Tuning a minibinder against a bacterial autotransporter domain-containing protein

Target sequence: MAKSGQNANSFVGRWSYRSFLNNADLKAEPNDLLFGSGTIHLKEEAQDRMGGTIGGPGWSLDLHGSLAYGSPMEARFQGQGIVSGAEWIYAYVGWLVPVWPNSTNALQTAAMVGSVTRVIAHPSGNGGASPAGVVASFYAVRQS

Starting binder, 66 residues: MTYEERLERYLRQNILVKLILFIQVAWELGVDLSEEEIDDDSMREAQERTNEIMLERFEKKLEEES

Here is the predicted structure of the unmutated complex.
């Protein structure tokens, strides 16, 4: 019953999301590597089943997926939607990051890290295509 | 392998570790990663400190392999 397992589903909530190209250049500016940014809203749809949305200005994808309990906890979800007339499908896998016990910052909140993959190609904003198979890394930090 | 090639491989193999460290560094610098907009200078500072730590770990690993 979702109510009885409420605290076990630590992925539920609203998250600030940023993803980055997997570039090993230490001199690259963070914003030059930015792959995507936005907000993830995750909710429990059934026991161990997740739904919600991920999106930002001009884009939004419906999320569906599941979680696996463990150390670390893992969530796998797929985002799908129509953006500017074309279908987008992205796959995400994320793991919860533990709270840092040595930090003095009392505002520290839950975080996850993971990978995002463009599952199908779709048009880019400049007349070309964003190819399938690109993999980036993301972090998300809980807002609420 | 050159130093640069070993470093590139290390960084590619440890991307998620770097993100975890970045989150920790940002919090310790007082950067609120939950905000919708984060100042570019703050992001750069957190990244630079993260990179310093990653480089230190890489060099310690090289020393252990020699």
């Amino acid at each position: 019953m979702a109510k009885s397992g409420q605290n076990a589903n630590s992925f539920v909530g609203r998250w600030s999301y940023r993803s980055f190209l997997n570039n090993a250049d230490l001199k690259a500016e963070p914003n030059d590597l930015l792959f995507g940014s936005g907000t993830i809203h995750l909710k429990e749809e059934a026991q161990d089943r997740m739904g919600g949305t991920i999106g930002g200005p001009g884009w939004s994808l419906d999320l569906h997926g599941s979680l696996a309990y463990g150390s670390p906890m893992e969530a796998r979800f797929q985002g799908q939607g129509i953006v500017s007339g074309a279908e987008w499908i992205y796959a995400y896998v994320g793991w919860l990051v533990p709270v840092w016990p040595n930090s003095t910052n009392a505002l520290q909140t839950a975080a996850m890290v993971g990978s995002v993959t463009r599952v199908i190609a779709h048009p880019s904003g400049n007349g070309g295509a964003s190819p399938a198979g690109v993999v980036a890394s993301f972090y998300a930090v809980r807002q609420s | 392998m050159t130093y640069e090639e070993r470093l590139e491989r290390y960084l590619r193999q440890n991307i998620l570790v770097k993100l975890i460290l970045f989150i920790q560094v940002a919090w310790e610098l007082g950067v609120d990663l939950s905000e919708e907009e984060i100042d570019d200078d703050s992001m750069r500072e957190a990244q630079e400190r993260t990179n310093e730590i990653m480089l230190e770990r890489f060099e310690k690993k090289l020393e252990e392999e020699s």

The site is a face of target strands bordered by loops. The binder's first helix lies across target Trp95, Trp100 and Tyr139, its connecting loop hydrogen-bonds through the backbone to target Arg18, and its second helix meets the target from Leu26 to Asn31. All structures here, and the verdicts on binding drawn from them, are computed rather than measured. Each round makes two replacements in the binder and is compared with the parent, the best design so far.

1. The first round puts tyrosine in place of Arg12 and histidine in place of Leu33, and the predicted effect is negative. Tyr12 rests against target Asn22, Asn23 and Ala24 but gives up arginine's hydrogen bond to the Asn22 backbone. His33 still meets target Tyr139 and Val141, though a polar ring may suit them less than leucine does. The starting design remains the parent.

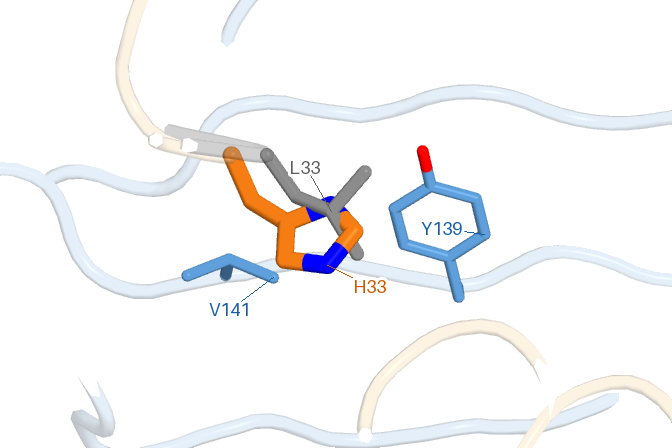
Histidine in place of Leu33 beside target Tyr139 and Val141, with the old side chain gray, the new one orange and target residues blue. Throughout, dashed lines are the polar contacts of just the one model drawn; the description keeps to bonds found in a majority of the models.

2. With valine in place of Ile23 and isoleucine in place of Gln47, the binder is much less likely to bind, by the model. Ile23 reaches target Trp100 and Tyr139, whereas the shorter valine touches only Val97. Position 47 keeps its contact with target Pro30, so the lost aromatic packing is the likelier cause.

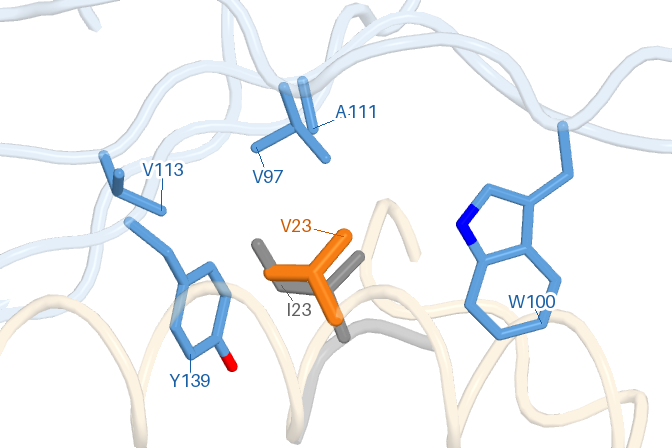
Valine in place of Ile23, with target Val97, Trp100 and Tyr139.

3. Isoleucine in place of Leu11, together with phenylalanine in place of Ile15, is expected to enhance affinity. Position 11 keeps target Ala24 and Leu26 as partners. Where Ile15 meets only target Asn22, the broad ring of Phe15 also covers Asn23 and Ala24. That wider coverage plausibly helps, although neither replacement is tested alone. Both carry forward into the new parent.

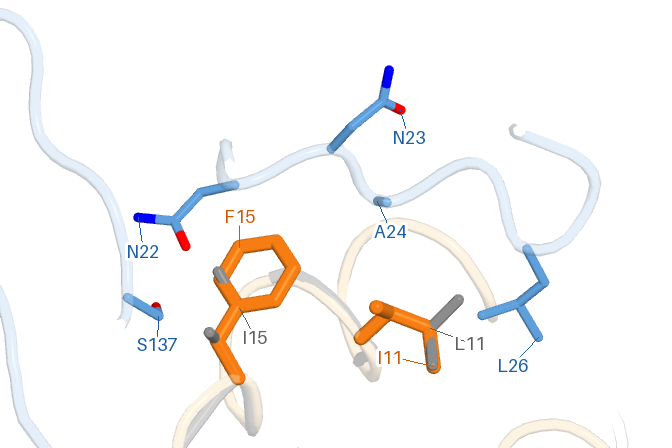
Isoleucine in place of Leu11 and phenylalanine in place of Ile15, by target Asn22, Asn23, Ala24 and Leu26.

4. Next come lysine in place of Ser34 and asparagine in place of Gln47, with a positive predicted effect. Loop position 34 still lies against target Gln143, but its backbone hydrogen bond moves from that residue to target Ser16. Asn47 stays on target Pro30. Nearby, binder Ile38 gains a backbone hydrogen bond to target Asn31, and binder Met43 adds contacts with target Pro30 and Asn31, suggesting a snugger fit. This design, now with four replacements, becomes the parent.

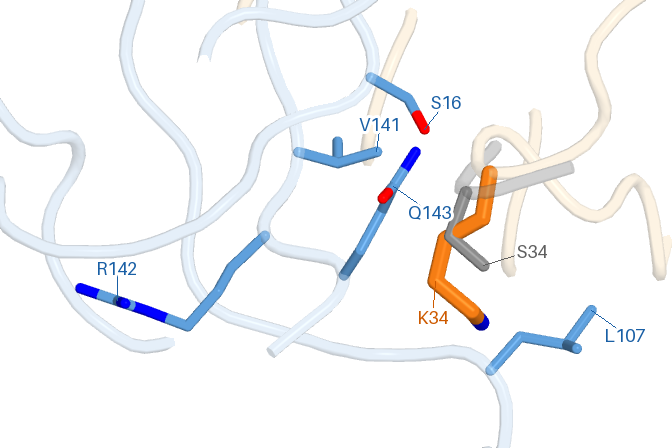
Lysine in place of Ser34, near target Ser16 and Gln143.

5. Lysine in place of Glu8 and tyrosine in place of Met43 are expected to reduce affinity sharply. Lys8 settles on target Ala24, which glutamate only grazes. Flexible Met43 fits against target Phe20, Pro30 and Asn31; tyrosine keeps only Pro30 of these, while hydrogen-bonding to target Tyr139. Binder Ile38 also loses its bond to target Asn31, so the rigid ring may disturb this corner.

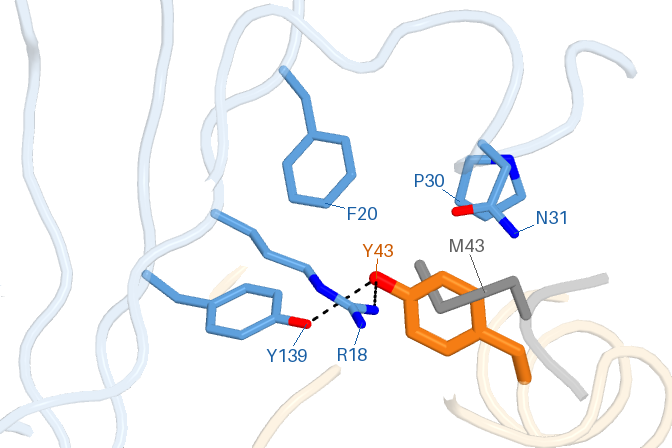
Tyrosine in place of Met43, among target Phe20, Pro30, Asn31 and Tyr139.

6. Putting leucine in place of Phe22 and lysine in place of Glu35 makes binding less likely, by the model. Leucine scarcely reaches target Tyr139, on which the phenylalanine ring rests. The backbone hydrogen bond at position 35 switches from target Arg18 to Ser16, and a positive charge may be unwelcome so near an arginine.

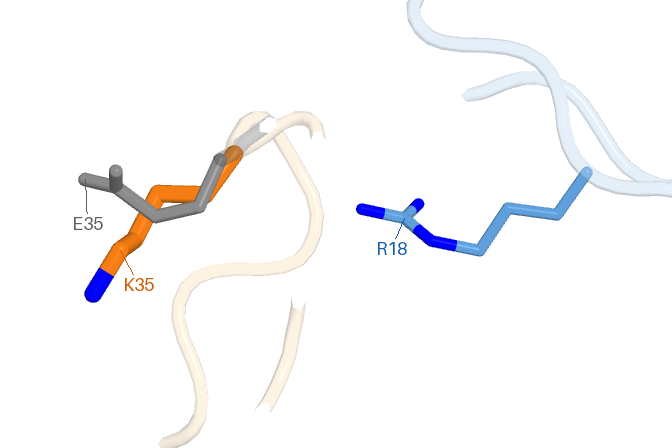
Lysine in place of Glu35, beside target Arg18.

7. This round pairs tyrosine in place of Met43 with lysine in place of Arg44, and the predicted effect is negative. Tyr43 again bonds to target Tyr139 at the expense of Phe20 and Asn31. Lys44 keeps the positive charge but not arginine's salt bridge to target Glu29, perhaps because it is shorter. In neither pairing does the tyrosine's new hydrogen bond bring a net gain.

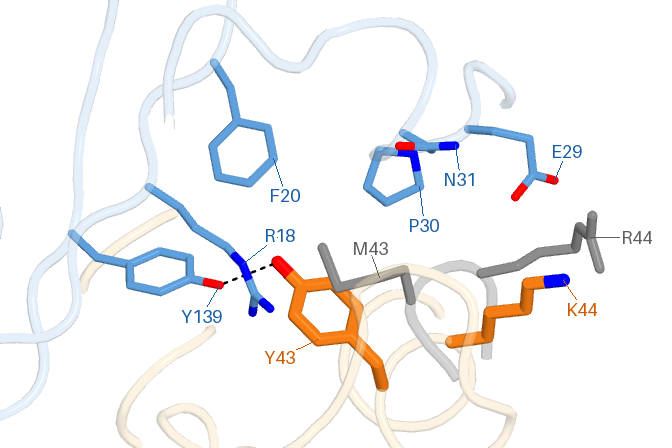
Tyrosine in place of Met43 and lysine in place of Arg44, with target Phe20, Glu29, Pro30 and Tyr139.

8. The model finds binding far less likely with phenylalanine in place of Leu33 and glutamine in place of Glu35. Phe33 still contacts target Tyr139 and Val141, but both positions lose their backbone hydrogen bonds to target Arg18, and binder Lys34 loses its own to target Ser16. Side chains can evidently affect backbone bonding, probably by changing how the loop sits.

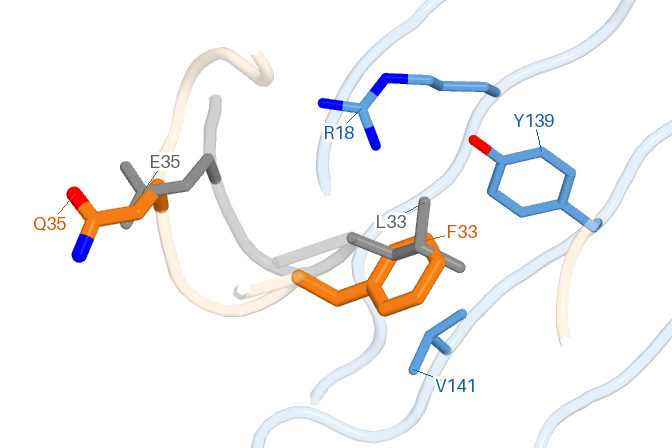
Phenylalanine in place of Leu33 and glutamine in place of Glu35, with target Arg18, Tyr139 and Val141.

9. Alanine in place of Val31 and methionine in place of Arg44 have a strongly negative predicted effect. Position 31 loses only a glancing contact with target Leu107. Uncharged Met44 lies against target Pro30 and cannot form the salt bridge to Glu29. Together with round 7, this suggests that the bridge matters.

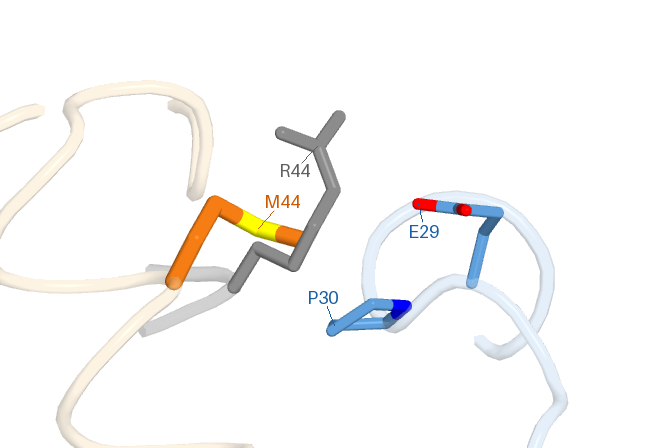
Methionine in place of Arg44 near target Glu29 and Pro30, with the old binder laid onto the new pose.

10. With tryptophan in place of both Asp32 and Lys34, a steep fall in affinity is expected. Asp32 rests on target Leu107, while Lys34 engages target Ser16 and Gln143; neither tryptophan finds a lasting partner. Even distant binder Phe15 loses target Asn23 and Ala24. Large hydrophobic rings seem to offer little where no surface receives them.

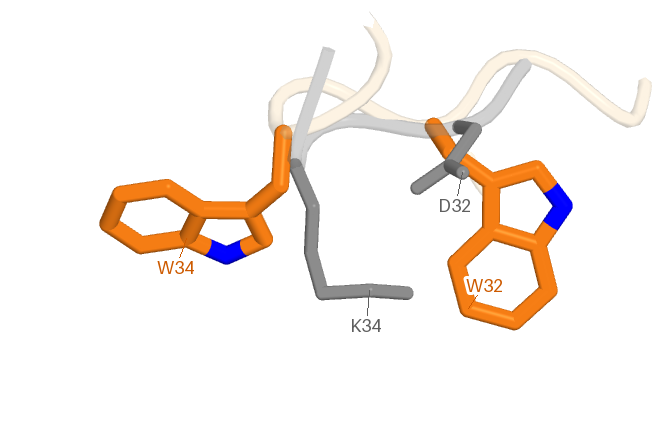
Tryptophan in place of Asp32 and Lys34, with the old binder laid onto the new pose and no target residue close enough to draw.

11. Aspartate in place of Ile38 and tryptophan in place of Asn51 leave the binder much less likely to bind, by the model. Asp38 keeps neither isoleucine's packing on target Arg18 nor its backbone bond to target Asn31, despite a charge that might attract arginine. Trp51 trades a hydrogen bond and packing at target Leu26 for contact with Pro30. The whole binder shifts, and its Ile11 loses target Ala24 and Leu26.

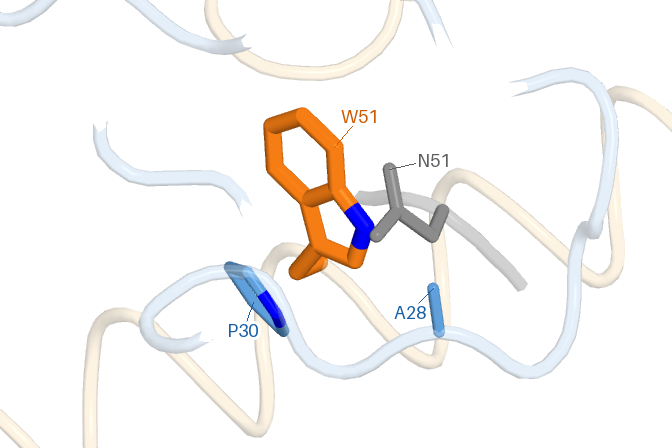
Tryptophan in place of Asn51 near target Ala28 and Pro30, with the old binder laid onto the new pose.

12. Here the replacements are tyrosine in place of Phe15 and phenylalanine in place of Leu16, and they are expected to reduce affinity. Tyr15 hydrogen-bonds to the backbone of target Asn22, Asn23 and Ala24 but no longer packs against Ala24. Phe16 keeps target Trp95 and exchanges Gly114 for Val113. These contacts do not readily explain the result, though burying a hydroxyl carries a cost that new bonds may not repay.

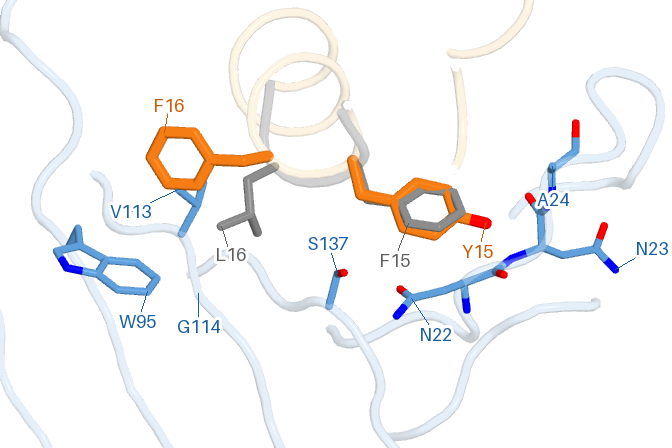
Tyrosine in place of Phe15 and phenylalanine in place of Leu16, with target Asn22, Asn23, Ala24, Trp95 and Val113.

13. For alanine in place of Gly30 and glutamate in place of Leu33, the predicted effect is strongly negative. The model cannot place this binder reliably, so its contacts are unknown. Glutamate would bring charge to the spot where leucine covers target Tyr139 and Val141. Gly30 only brushes target Leu107, but its flexibility may help the loop turn.

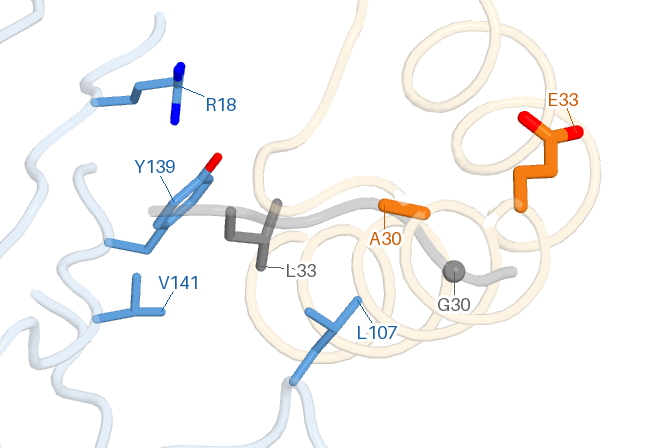
Alanine in place of Gly30 and glutamate in place of Leu33, laid onto the parent's pose by target Arg18, Leu107, Tyr139 and Val141.

14. Tryptophan in place of Phe15, combined with arginine in place of Asp39, is expected to reduce affinity greatly. Again no trustworthy pose emerges. Tryptophan may be too large for the space beside target Asn22, Asn23 and Ala24. However, the charge reversal at position 39, which has only marginal contact with target Asn31 in the parent, could also be responsible.

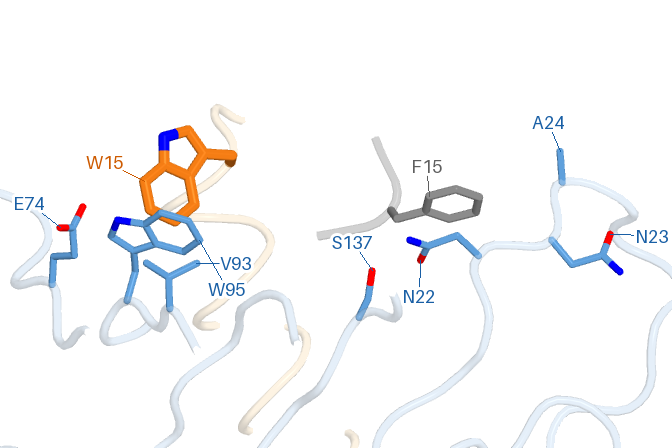
Tryptophan in place of Phe15, laid onto the parent's pose near target Asn22, Asn23, Ala24 and Trp95.

15. A binder with leucine in place of both Phe22 and Asp40 is far less likely to bind, by the model. This time Leu22 does contact target Tyr139, but Leu40 cannot reproduce aspartate's hydrogen bond to target Asn31. The pose moves, and binder Phe15 leaves target Asn23 and Ala24. Asp40 may therefore help hold the second helix in position.

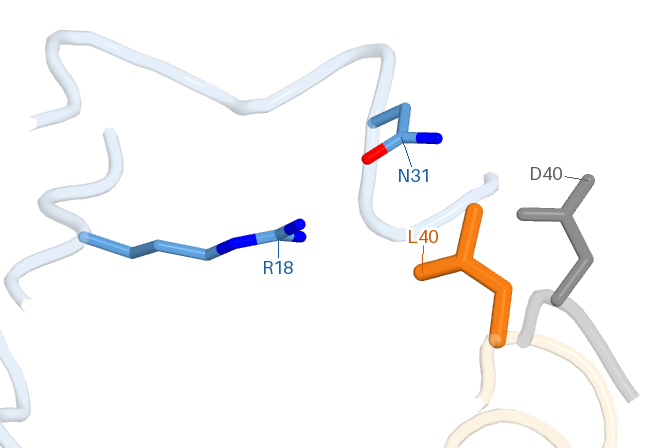
Leucine in place of Asp40 near target Arg18 and Asn31, with the old binder laid onto the new pose.

16. Leucine in place of Gln24 and alanine in place of Gly30 bring a large negative predicted effect. Leu24 still lies on target Trp100 but lacks the amide that hydrogen-bonds to it. Ala30 only skims target Asn105 and Leu107. Since this alanine also appears in round 13, losing the glycine could matter as much as losing the bond.

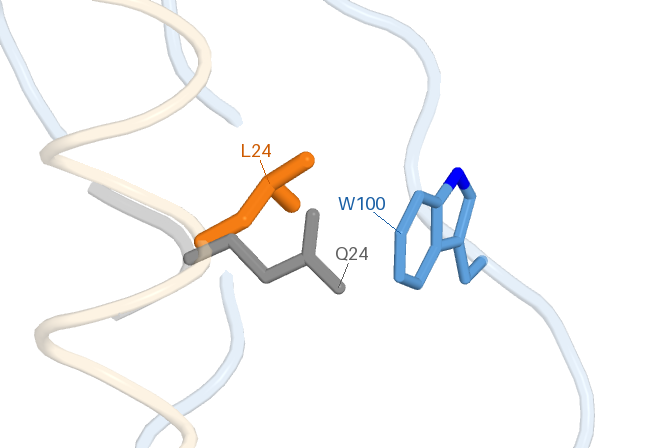
Leucine in place of Gln24, beside target Trp100.

17. With glutamine in place of Ile20 and leucine in place of Ile23, predicted affinity is essentially unchanged. Gln20 keeps target Val97 and Val113, and Leu23 keeps target Tyr139, although both lose Trp100. That ring thus seems dispensable for these two positions, and the decline in round 2 may owe more to losing Tyr139. The parent is retained.

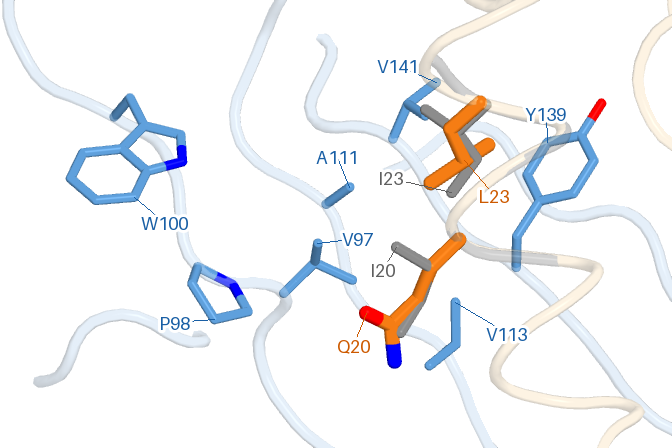
Glutamine in place of Ile20 and leucine in place of Ile23, with target Val97, Trp100, Val113 and Tyr139.

18. Phenylalanine in place of Leu19 and leucine in place of Ile20 are expected to reduce affinity substantially. Phe19 adds target Val113 and Tyr139 to leucine's partners, Phe20, Ser137 and Phe138. Leu20 loses target Trp100, a loss tolerated in round 17, and binder Phe15 slips off target Ala24. The larger ring may crowd the center of the interface despite touching more of it.

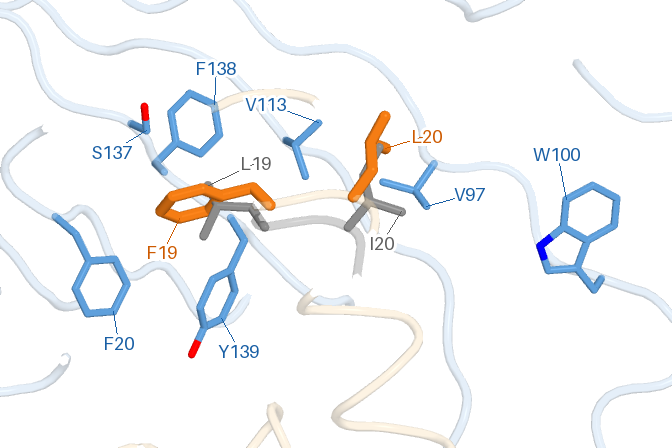
Phenylalanine in place of Leu19 and leucine in place of Ile20, with target Phe20, Val113, Ser137, Phe138 and Tyr139.

The best design overall comes from round 4 and carries Ile11, Phe15, Lys34 and Asn47. It is more likely to bind than the starting design, by the model, and its interface is predicted with confidence.

Final sequence: MTYEERLERYIRQNFLVKLILFIQVAWELGVDLKEEEIDDDSMREANERTNEIMLERFEKKLEEES

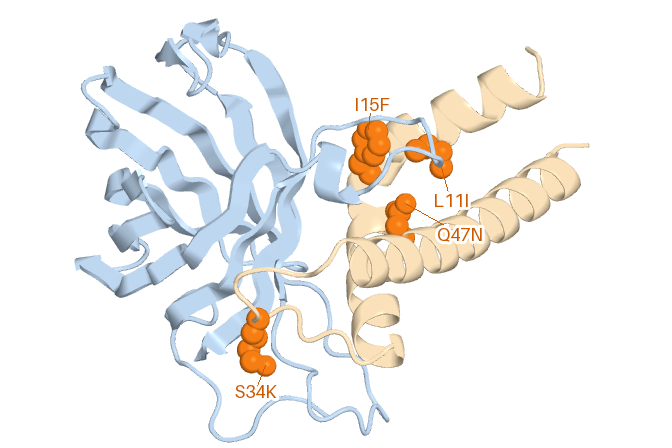
The final complex, with the target pale blue, the binder pale orange and side chains that differ from the start shown as orange spheres.

What does this target want from a binder? Because replacements come in pairs, single-position preferences are inferences. On the first helix, the predictions favor closely fitting hydrophobic side chains: Phe15 over target Asn22 to Ala24, leucines at 16 and 19 on the strands, and Phe22 with isoleucine or leucine at 23 against target Tyr139. Binder Gln24 hydrogen-bonds to target Trp100, while position 20 tolerates glutamine alongside Leu23. Binder Trp27, never varied, spans target Trp100, Leu107 to Thr109 and Val141.

In the binder's loop, the predictions favor keeping Gly30, Leu33, Lys34, Glu35 and Ile38, which preserves backbone bonds to target Ser16, Arg18 and Asn31. On the second helix, they favor flexible Met43 and Asn47 by target Pro30, plus three polar anchors: Asp40 to target Asn31, Arg44 to target Glu29 and Asn51 to target Leu26. They disfavor larger rings at binder positions 15, 16, 19 and 43, bulky aromatics in the loop, charge at 33 or 38, and trading a polar anchor for a hydrophobic side chain.